The surface that the binder covers on the UPF0235 protein RSPPHO_01824, from Alphaproteobacteria, is assembled mainly from the two ends of the target chain. Loop and strand residues near the N-terminus lie beside a helical stretch near the C-terminus, together presenting aliphatic side chains, prolines and aromatic rings interspersed with charged groups. The binder is a helical minibinder of 66 residues.

Target sequence: MIPPASGALPWSVHEDGVWIAVRVTPKARRVGVTGLAREADGTLVLKAGVSAPPEDGKANAALVELLAKSWGVPKRDVTVIQGLTDRRKVVRLAGAVPQVLERLGPWFEALPRL

Starting binder sequence: MSEAERRRAFAIYLIFAYRFSKGNRAVTVELAKENGFSEREARELLREVLREVARRERAARRKASR

Computed backbone of the complex, before any changes:
Amino acid sequence: MIPPASGALPWSVHEDGVWIAVRVTPKARRVGVTGLAREADGTLVLKAGVSAPPEDGKANAALVELLAKSWGVPKRDVTVIQGLTDRRKVVRLAGAVPQVLERLGPWFEALPRL
Amino acid sequence: MSEAERRRAFAIYLIFAYRFSKGNRAVTVELAKENGFSEREARELLREVLREVARRERAARRKASR
């Protein structure tokens, strides 16, 4: 079971942690988390740019590093679990779910709505 | 994860869903129902969410207001 958030949030709760819907831009001029955007299908996604190209998992590795730094967590807790070759991805932040949610919730609330 | 822990995690999820929908109670109830709760259970969860949102907003105002 691998749903993105049901449209109200860019994340969903799972037994292994929290899964976050992400749209990544490889080779981005501006590296970093940009904000929250609603995709055409109604899904709310976290948008991020990385300087790495999309090939050979380079954009995925760069995204993991960016998000781990942004969330203040070890890289090993952050994994791209879906969309390995797509710009629309699912990223997992592993951990005790209540603690992960309390970290992510305020962080997401502070992001611009694009 | 225990059932109690799962329910607590889901209640936290609903707090943020409620806030992102700008206080939309119907969206909050529908999210709970989409996740397997009956209408009655969903409304009970909503009451918990509203209490906790109010508690958090009150605490935030005290911290900002010194």

All structures and outcomes here are computed, so each change in binding is a prediction rather than a measurement.

In the starting design, the binder's first helix lays Ala9, Ile12, Tyr13, Phe16, Ala17, Arg19 and Phe20 against this surface. The binder's Met1 touches target Val97, and Arg56, in its third helix, forms a salt bridge with target Glu102. Each trial makes one mutation in the best design so far, called the incumbent, and is judged against it.

## Trial 1: Phe20Ser

Binder Phe20, in the first helix, rests against target Leu9, Phe108, Glu109 and Arg113. With serine in its place the design ranks lower, and the starting design remains the incumbent. The variant cannot be placed reliably on the target, so its contacts are unknown. A small hydroxyl side chain probably leaves bare the nonpolar surface that the ring covers.

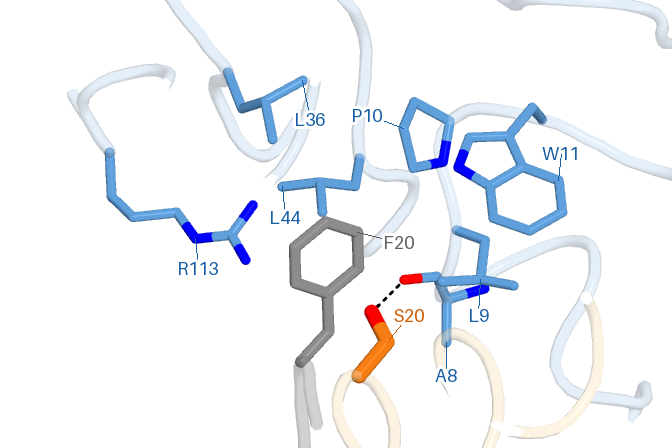
Phe20Ser, with the old side chain in gray, the new one in orange, and target residues including Leu9, Trp11 and Arg113 in blue. Only one of the repeated predictions is pictured each time, with dashes for its possible hydrogen bonds; a bond that most other predictions lack is treated as absent in the text.

## Trial 2: Arg19Glu

The binder's Arg19 lies along target Glu109 and forms a salt bridge with it. Reversing the charge with glutamate brings a predicted loss, and arginine stays. No dependable bound arrangement emerges, but the likely cause is that an attractive pair becomes two carboxylates that repel each other.

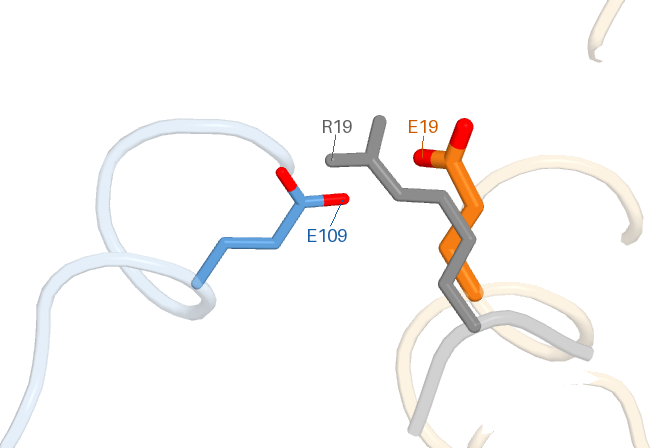
Arg19Glu, shown with target Glu109.

## Trial 3: Phe16Tyr

Tyrosine adds a hydroxyl to binder Phe16, whose ring sits against target Trp11, Gly105, Pro106 and Glu109. The predicted effect is neutral, and the mutation is not kept. The new ring preserves those contacts and adds a hydrogen bond to target Glu102. That bond may only repay the cost of removing water from both partners.

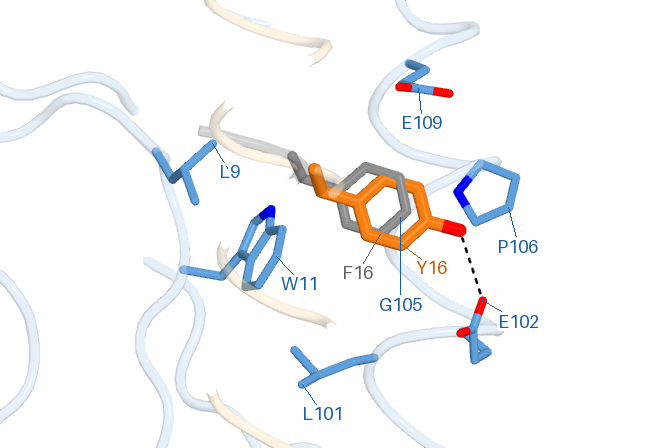
Phe16Tyr among target Trp11, Glu102, Gly105, Pro106 and Glu109.

## Trial 4: Phe20Ile

A branched aliphatic side chain replaces the binder ring that touches target Leu9, Phe108, Glu109 and Arg113. The variant ranks about level with the incumbent, which is retained. Ile20 reaches only Leu9 and Glu109 of that group, while binder Tyr13 gains a hydrogen bond to the backbone of target Trp11 and a contact with target Leu101. These additions may offset the shorter reach, and isoleucine keeps the nonpolar character that serine lacks.

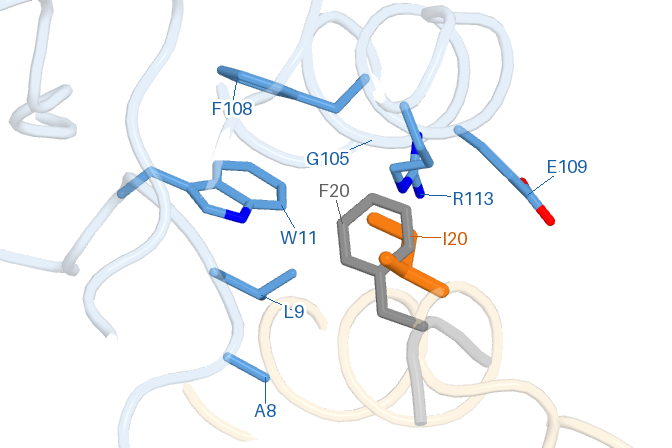
Phe20Ile, with target Leu9, Phe108, Glu109 and Arg113.

## Trial 5: Phe20Met

Binder Phe20, still against target Leu9, Phe108, Glu109 and Arg113, now becomes methionine. The design ranks higher and becomes the incumbent. Met20 keeps the first three contacts, and its backbone forms a hydrogen bond to target Arg113. Binder Tyr13 again bonds to the backbone of target Trp11, but since that also happens with isoleucine, it is unlikely to explain the gain alone. A long, flexible, nonpolar chain plausibly lets the helix settle while still reaching target Phe108.

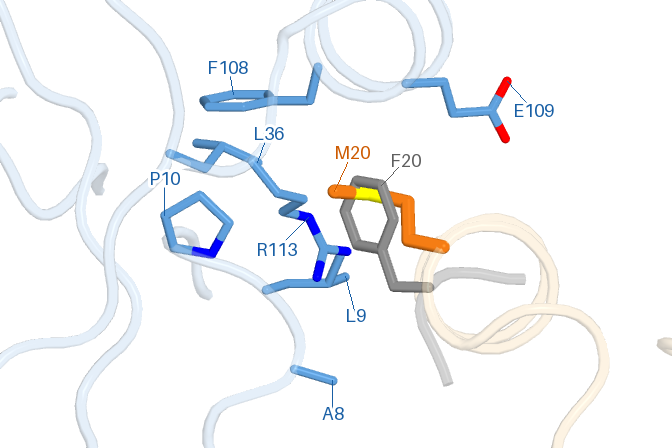
Phe20Met beside target Leu9, Phe108, Glu109 and Arg113.

## Trial 6: Phe16His

In the incumbent, binder Phe16 touches target Trp11, Glu102, Gly105, Pro106 and Glu109. Substituting histidine has a negative predicted effect, so phenylalanine remains. His16 stays against target Trp11, Gly105 and Pro106 and forms a hydrogen bond to Glu109, but no longer packs against either glutamate. Given that tyrosine is tolerated, the site seems to prefer a broad six-membered ring to the smaller, more polar imidazole.

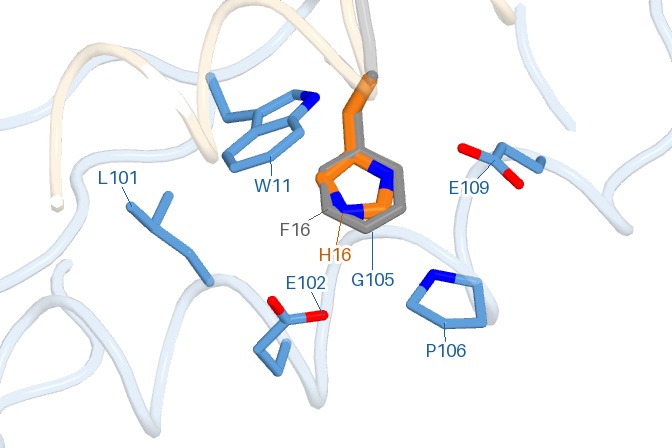
Phe16His, with target Trp11, Gly105, Pro106 and Glu109.

## Trial 7: Ser21Asn

Ser21, late in the binder's first helix, has no persistent contact with the target. Changing it to asparagine yields a predicted gain, and the mutation is carried forward with Met20. Asn21 rests on target Ala8 and forms a hydrogen bond to its backbone. The longer side chain apparently spans a gap that serine cannot, reaching a loop whose backbone polar groups are available to a partner.

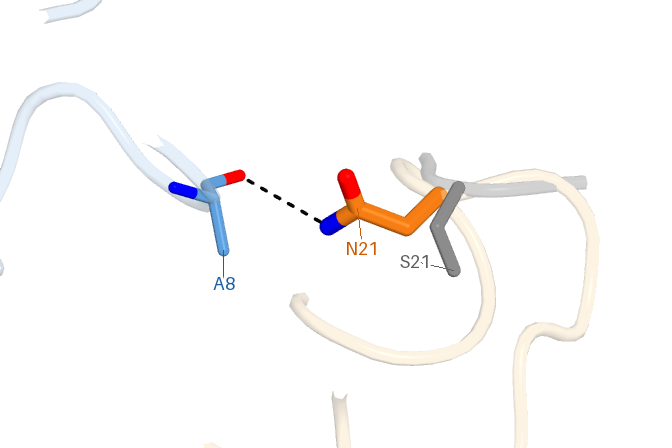
Ser21Asn, shown with target Ala8.

## Trial 8: Ala17Trp

The methyl group of binder Ala17 meets target Leu9, and this mutation exchanges it for the bulky side chain of tryptophan. The predicted loss is large, and alanine is kept. Modelling gives no trustworthy placement for the variant. Most likely the helix lies so close to the target here that an indole cannot fit without displacing the neighbouring contacts.

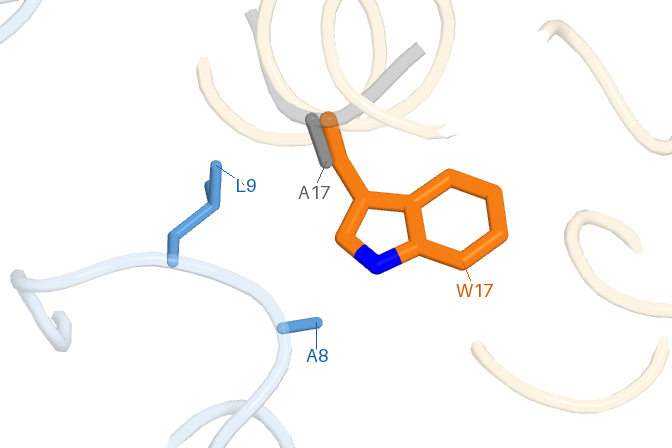
Ala17Trp next to target Ala8 and Leu9.

## Trial 9: Ile12Met

Binder Ile12 nestles against Pro98, Leu101 and Glu102 on the helical part of the target. The methionine variant ranks far lower and is set aside. Its position on the target is uncertain, so no new contacts explain the result. Since both residues are nonpolar and similar in size, shape is the probable issue: isoleucine holds its bulk close to the backbone, whereas methionine is slender and mobile.

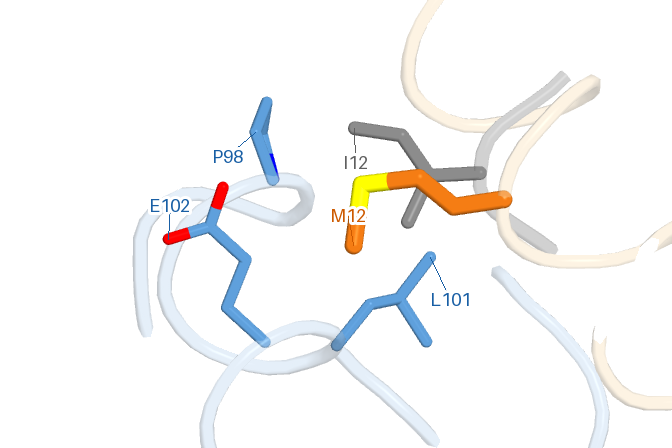
Ile12Met, with target Pro98, Leu101 and Glu102.

## Trial 10: Asn21Lys

Lysine replaces binder Asn21, which touches target Ala8 and bonds to its backbone. The ranking is essentially unchanged, and asparagine stays. Lys21 lies against target Gly7 and Ala8 and bonds to the Gly7 backbone instead. It also brings a positive charge near target Arg38, and binder Arg19 loses its packing against target Glu109. The wider contact with the loop may be cancelled by these costs.

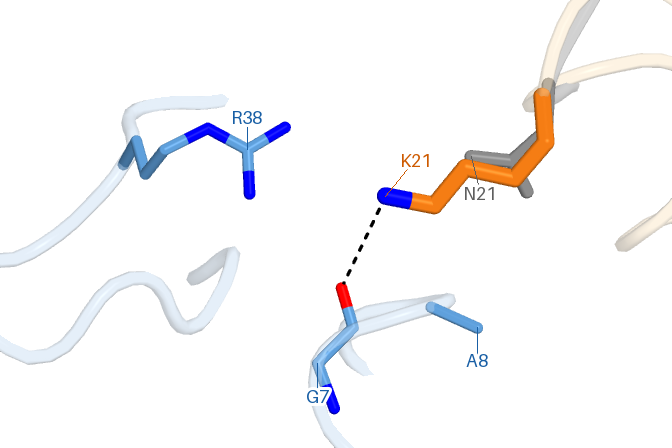
Asn21Lys near target Gly7, Ala8 and Arg38.

## Trial 11: Phe10Ile

Phe10, in the binder's first helix, makes no lasting contact with the target and is changed to isoleucine. The result is a large predicted gain, and Ile10 joins Met20 and Asn21 in the incumbent. The new side chain packs against Val13 in a target strand, and the backbone of binder Met1 gains a hydrogen bond to target Glu15. A compact, branched group may fit where the ring does not, helping to seat the binder's N-terminal end.

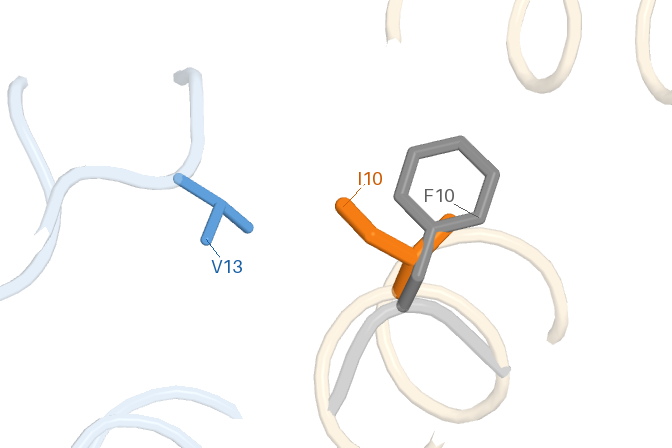
Phe10Ile, shown with target Val13.

## Trial 12: Arg8Leu

The binder's Arg8 leans on target Pro98. Leucine at this position produces no appreciable predicted change and is not adopted. It touches the same proline, as binder Glu5 now does too. The contact probably depends on the hydrocarbon that arginine and leucine both supply, with little role for the charge.

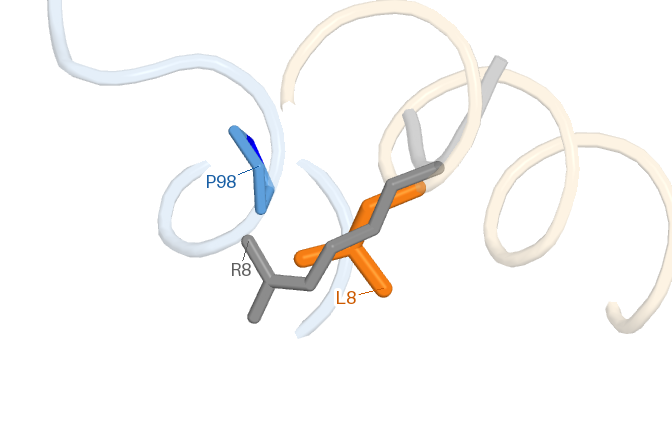
Arg8Leu beside target Pro98.

## Trial 13: Ile12Asn

This mutation puts a polar amide where binder Ile12 meets target Pro98, Leu101 and Glu102. The predicted effect is strongly negative, and the incumbent stands. No reliable model of the complex results. Asparagine presumably fails to reproduce isoleucine's shape, and it would also have to shed water to lie against the nonpolar proline and leucine.

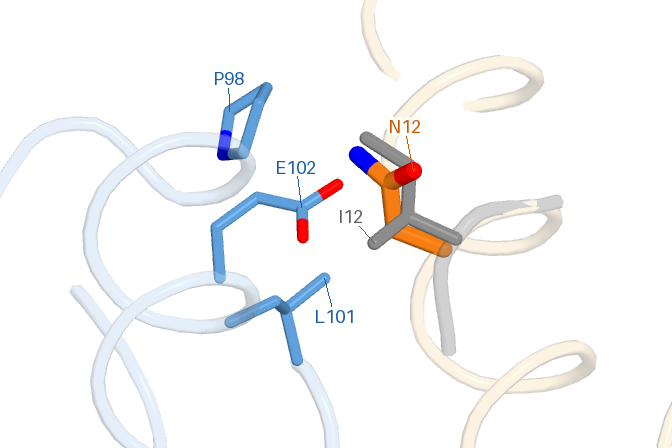
Ile12Asn, with the variant laid onto the earlier design's pose beside target Pro98, Leu101 and Glu102.

## Trial 14: Asn21Tyr

Binder Asn21, the partner of target Ala8 and its backbone, is exchanged for tyrosine. The two designs rank about equally, so asparagine is retained. Tyr21 keeps both interactions with Ala8, touches target Pro3 and forms a hydrogen bond to target Arg38, while binder Leu31 and Glu34 pick up target Ala5. However, binder Tyr13 loses its bond to the target Trp11 backbone and its contact with target Ser12, and binder Leu31 leaves target Pro4. The larger residue seems to redistribute contacts without net benefit.

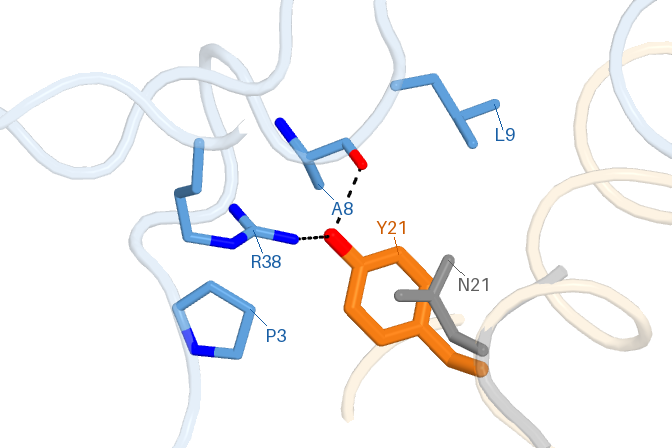
Asn21Tyr among target Pro3, Ala8, Leu9 and Arg38.

## Trial 15: Phe16Tyr

Tyrosine again replaces binder Phe16, now in a design carrying Ile10, Met20 and Asn21, where the ring touches target Trp11, Glu102, Gly105, Pro106 and Glu109. There is neither a predicted gain nor a loss, and phenylalanine stays. Tyr16 keeps these contacts and bonds to target Glu102, while binder Arg19 ceases to pack against target Glu109. The agreement between the two backgrounds suggests that the ring does the work and the hydroxyl adds little.

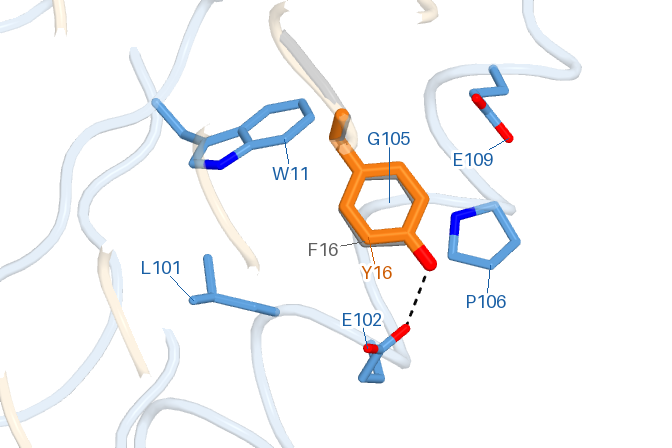
Phe16Tyr, with target Trp11, Leu101, Glu102, Gly105, Pro106 and Glu109.

## Trial 16: Ile10Leu

Binder Ile10, which touches target Val13, is changed to its isomer leucine. The variant ranks lower, leaving isoleucine in place. Like the original phenylalanine, Leu10 holds no consistent contact with the target. Both branch one carbon farther from the backbone than isoleucine does, which suggests that branching at the beta carbon is what brings this side chain against the valine.

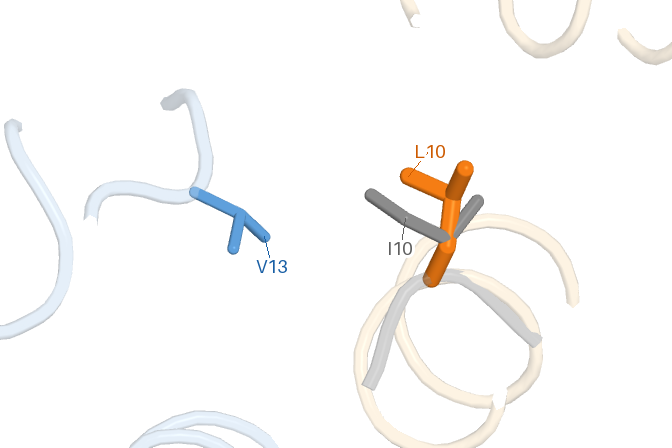
Ile10Leu next to target Val13.

## Trial 17: Ile12Glu

Glutamate takes the place of binder Ile12, the residue lying against target Pro98, Leu101 and Glu102. A large predicted loss follows, and the mutation is dropped. The variant has no well-defined placement on the target. Burying a carboxylate near target Glu102 is probably costly, although the losses with uncharged methionine and asparagine suggest that giving up isoleucine's fit is damaging in itself.

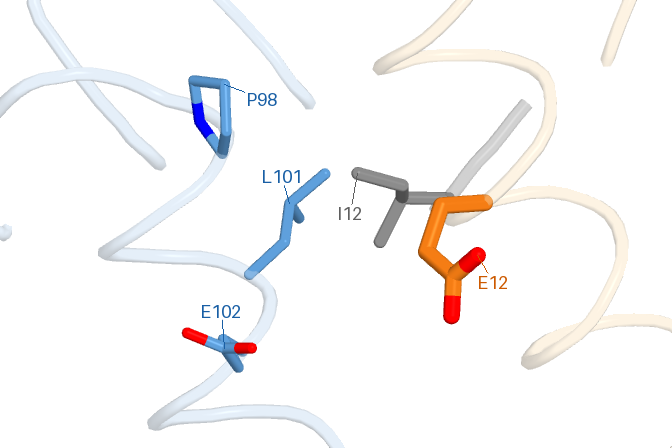
Ile12Glu, shown with target Pro98, Leu101 and Glu102.

## Trial 18: Asn24Asp

Asn24 lies in the loop after the binder's first helix and has no regular partner on the target. With aspartate there, the predicted effect is neutral and the incumbent is unchanged. Asp24 likewise stays clear of the target, so the added charge is probably too distant to matter.

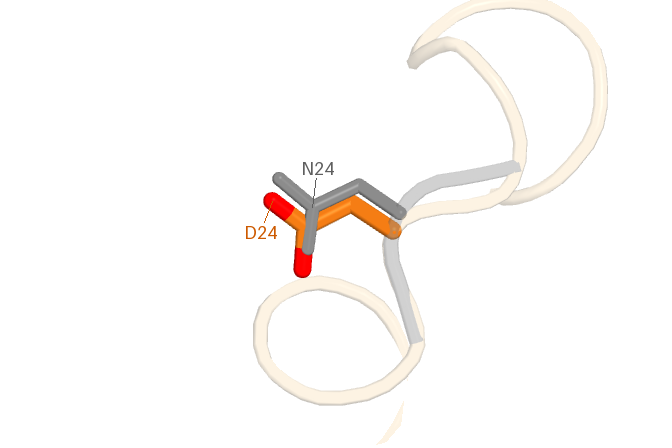
Asn24Asp, with no target residue close enough to be drawn.

## The final design

The best design overall is the incumbent from trial 11, which carries Phe10Ile, Phe20Met and Ser21Asn. It ranks far higher than the starting design, and its interface is predicted with confidence.

Final binder sequence: MSEAERRRAIAIYLIFAYRMNKGNRAVTVELAKENGFSEREARELLREVLREVARRERAARRKASR

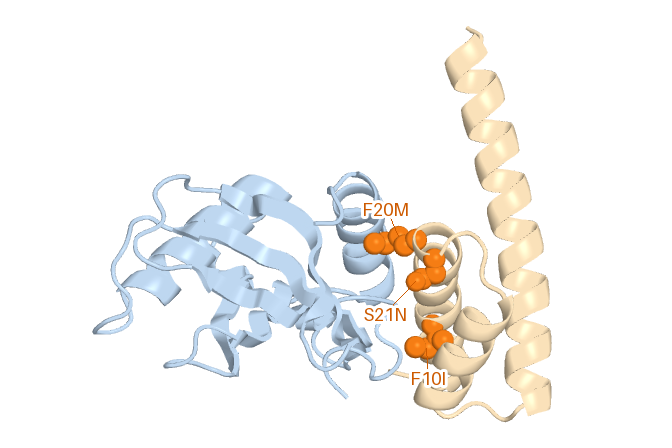
The whole final complex, with the target in pale blue, the binder in pale orange, and the side chains that differ from the start as orange spheres.

## What the target asks of a binder

The predictions favor a helix whose nonpolar face matches the target closely in shape. They prefer isoleucine at binder position 10, against target Val13, and at position 12, against target Pro98, Leu101 and Glu102. Position 16 suits a phenylalanine or tyrosine ring across target Trp11, Gly105 and Pro106, and position 17 suits a small residue such as alanine beside target Leu9. At position 20, facing target Leu9 and Phe108, methionine ranks highest of the residues tried. Binder Tyr13 also lies at the heart of the modelled interface, although no trial varies it.

Around this core, the predictions favor arginine at binder position 19 opposite target Glu109, and a side chain at position 21 long enough to form a hydrogen bond with the target's loop backbone, as asparagine, lysine and tyrosine all do. Binder positions 8 and 24 each tolerate the one substitution tried.

The changes to avoid, by the same predictions, are small or strongly polar replacements for the large nonpolar residues, great bulk at position 17 and negative charge facing the target's glutamates. Even conservative exchanges, such as leucine at position 10 or methionine at position 12, lower the ranking, and an extra hydrogen bond is not expected to help when it comes at the expense of packing.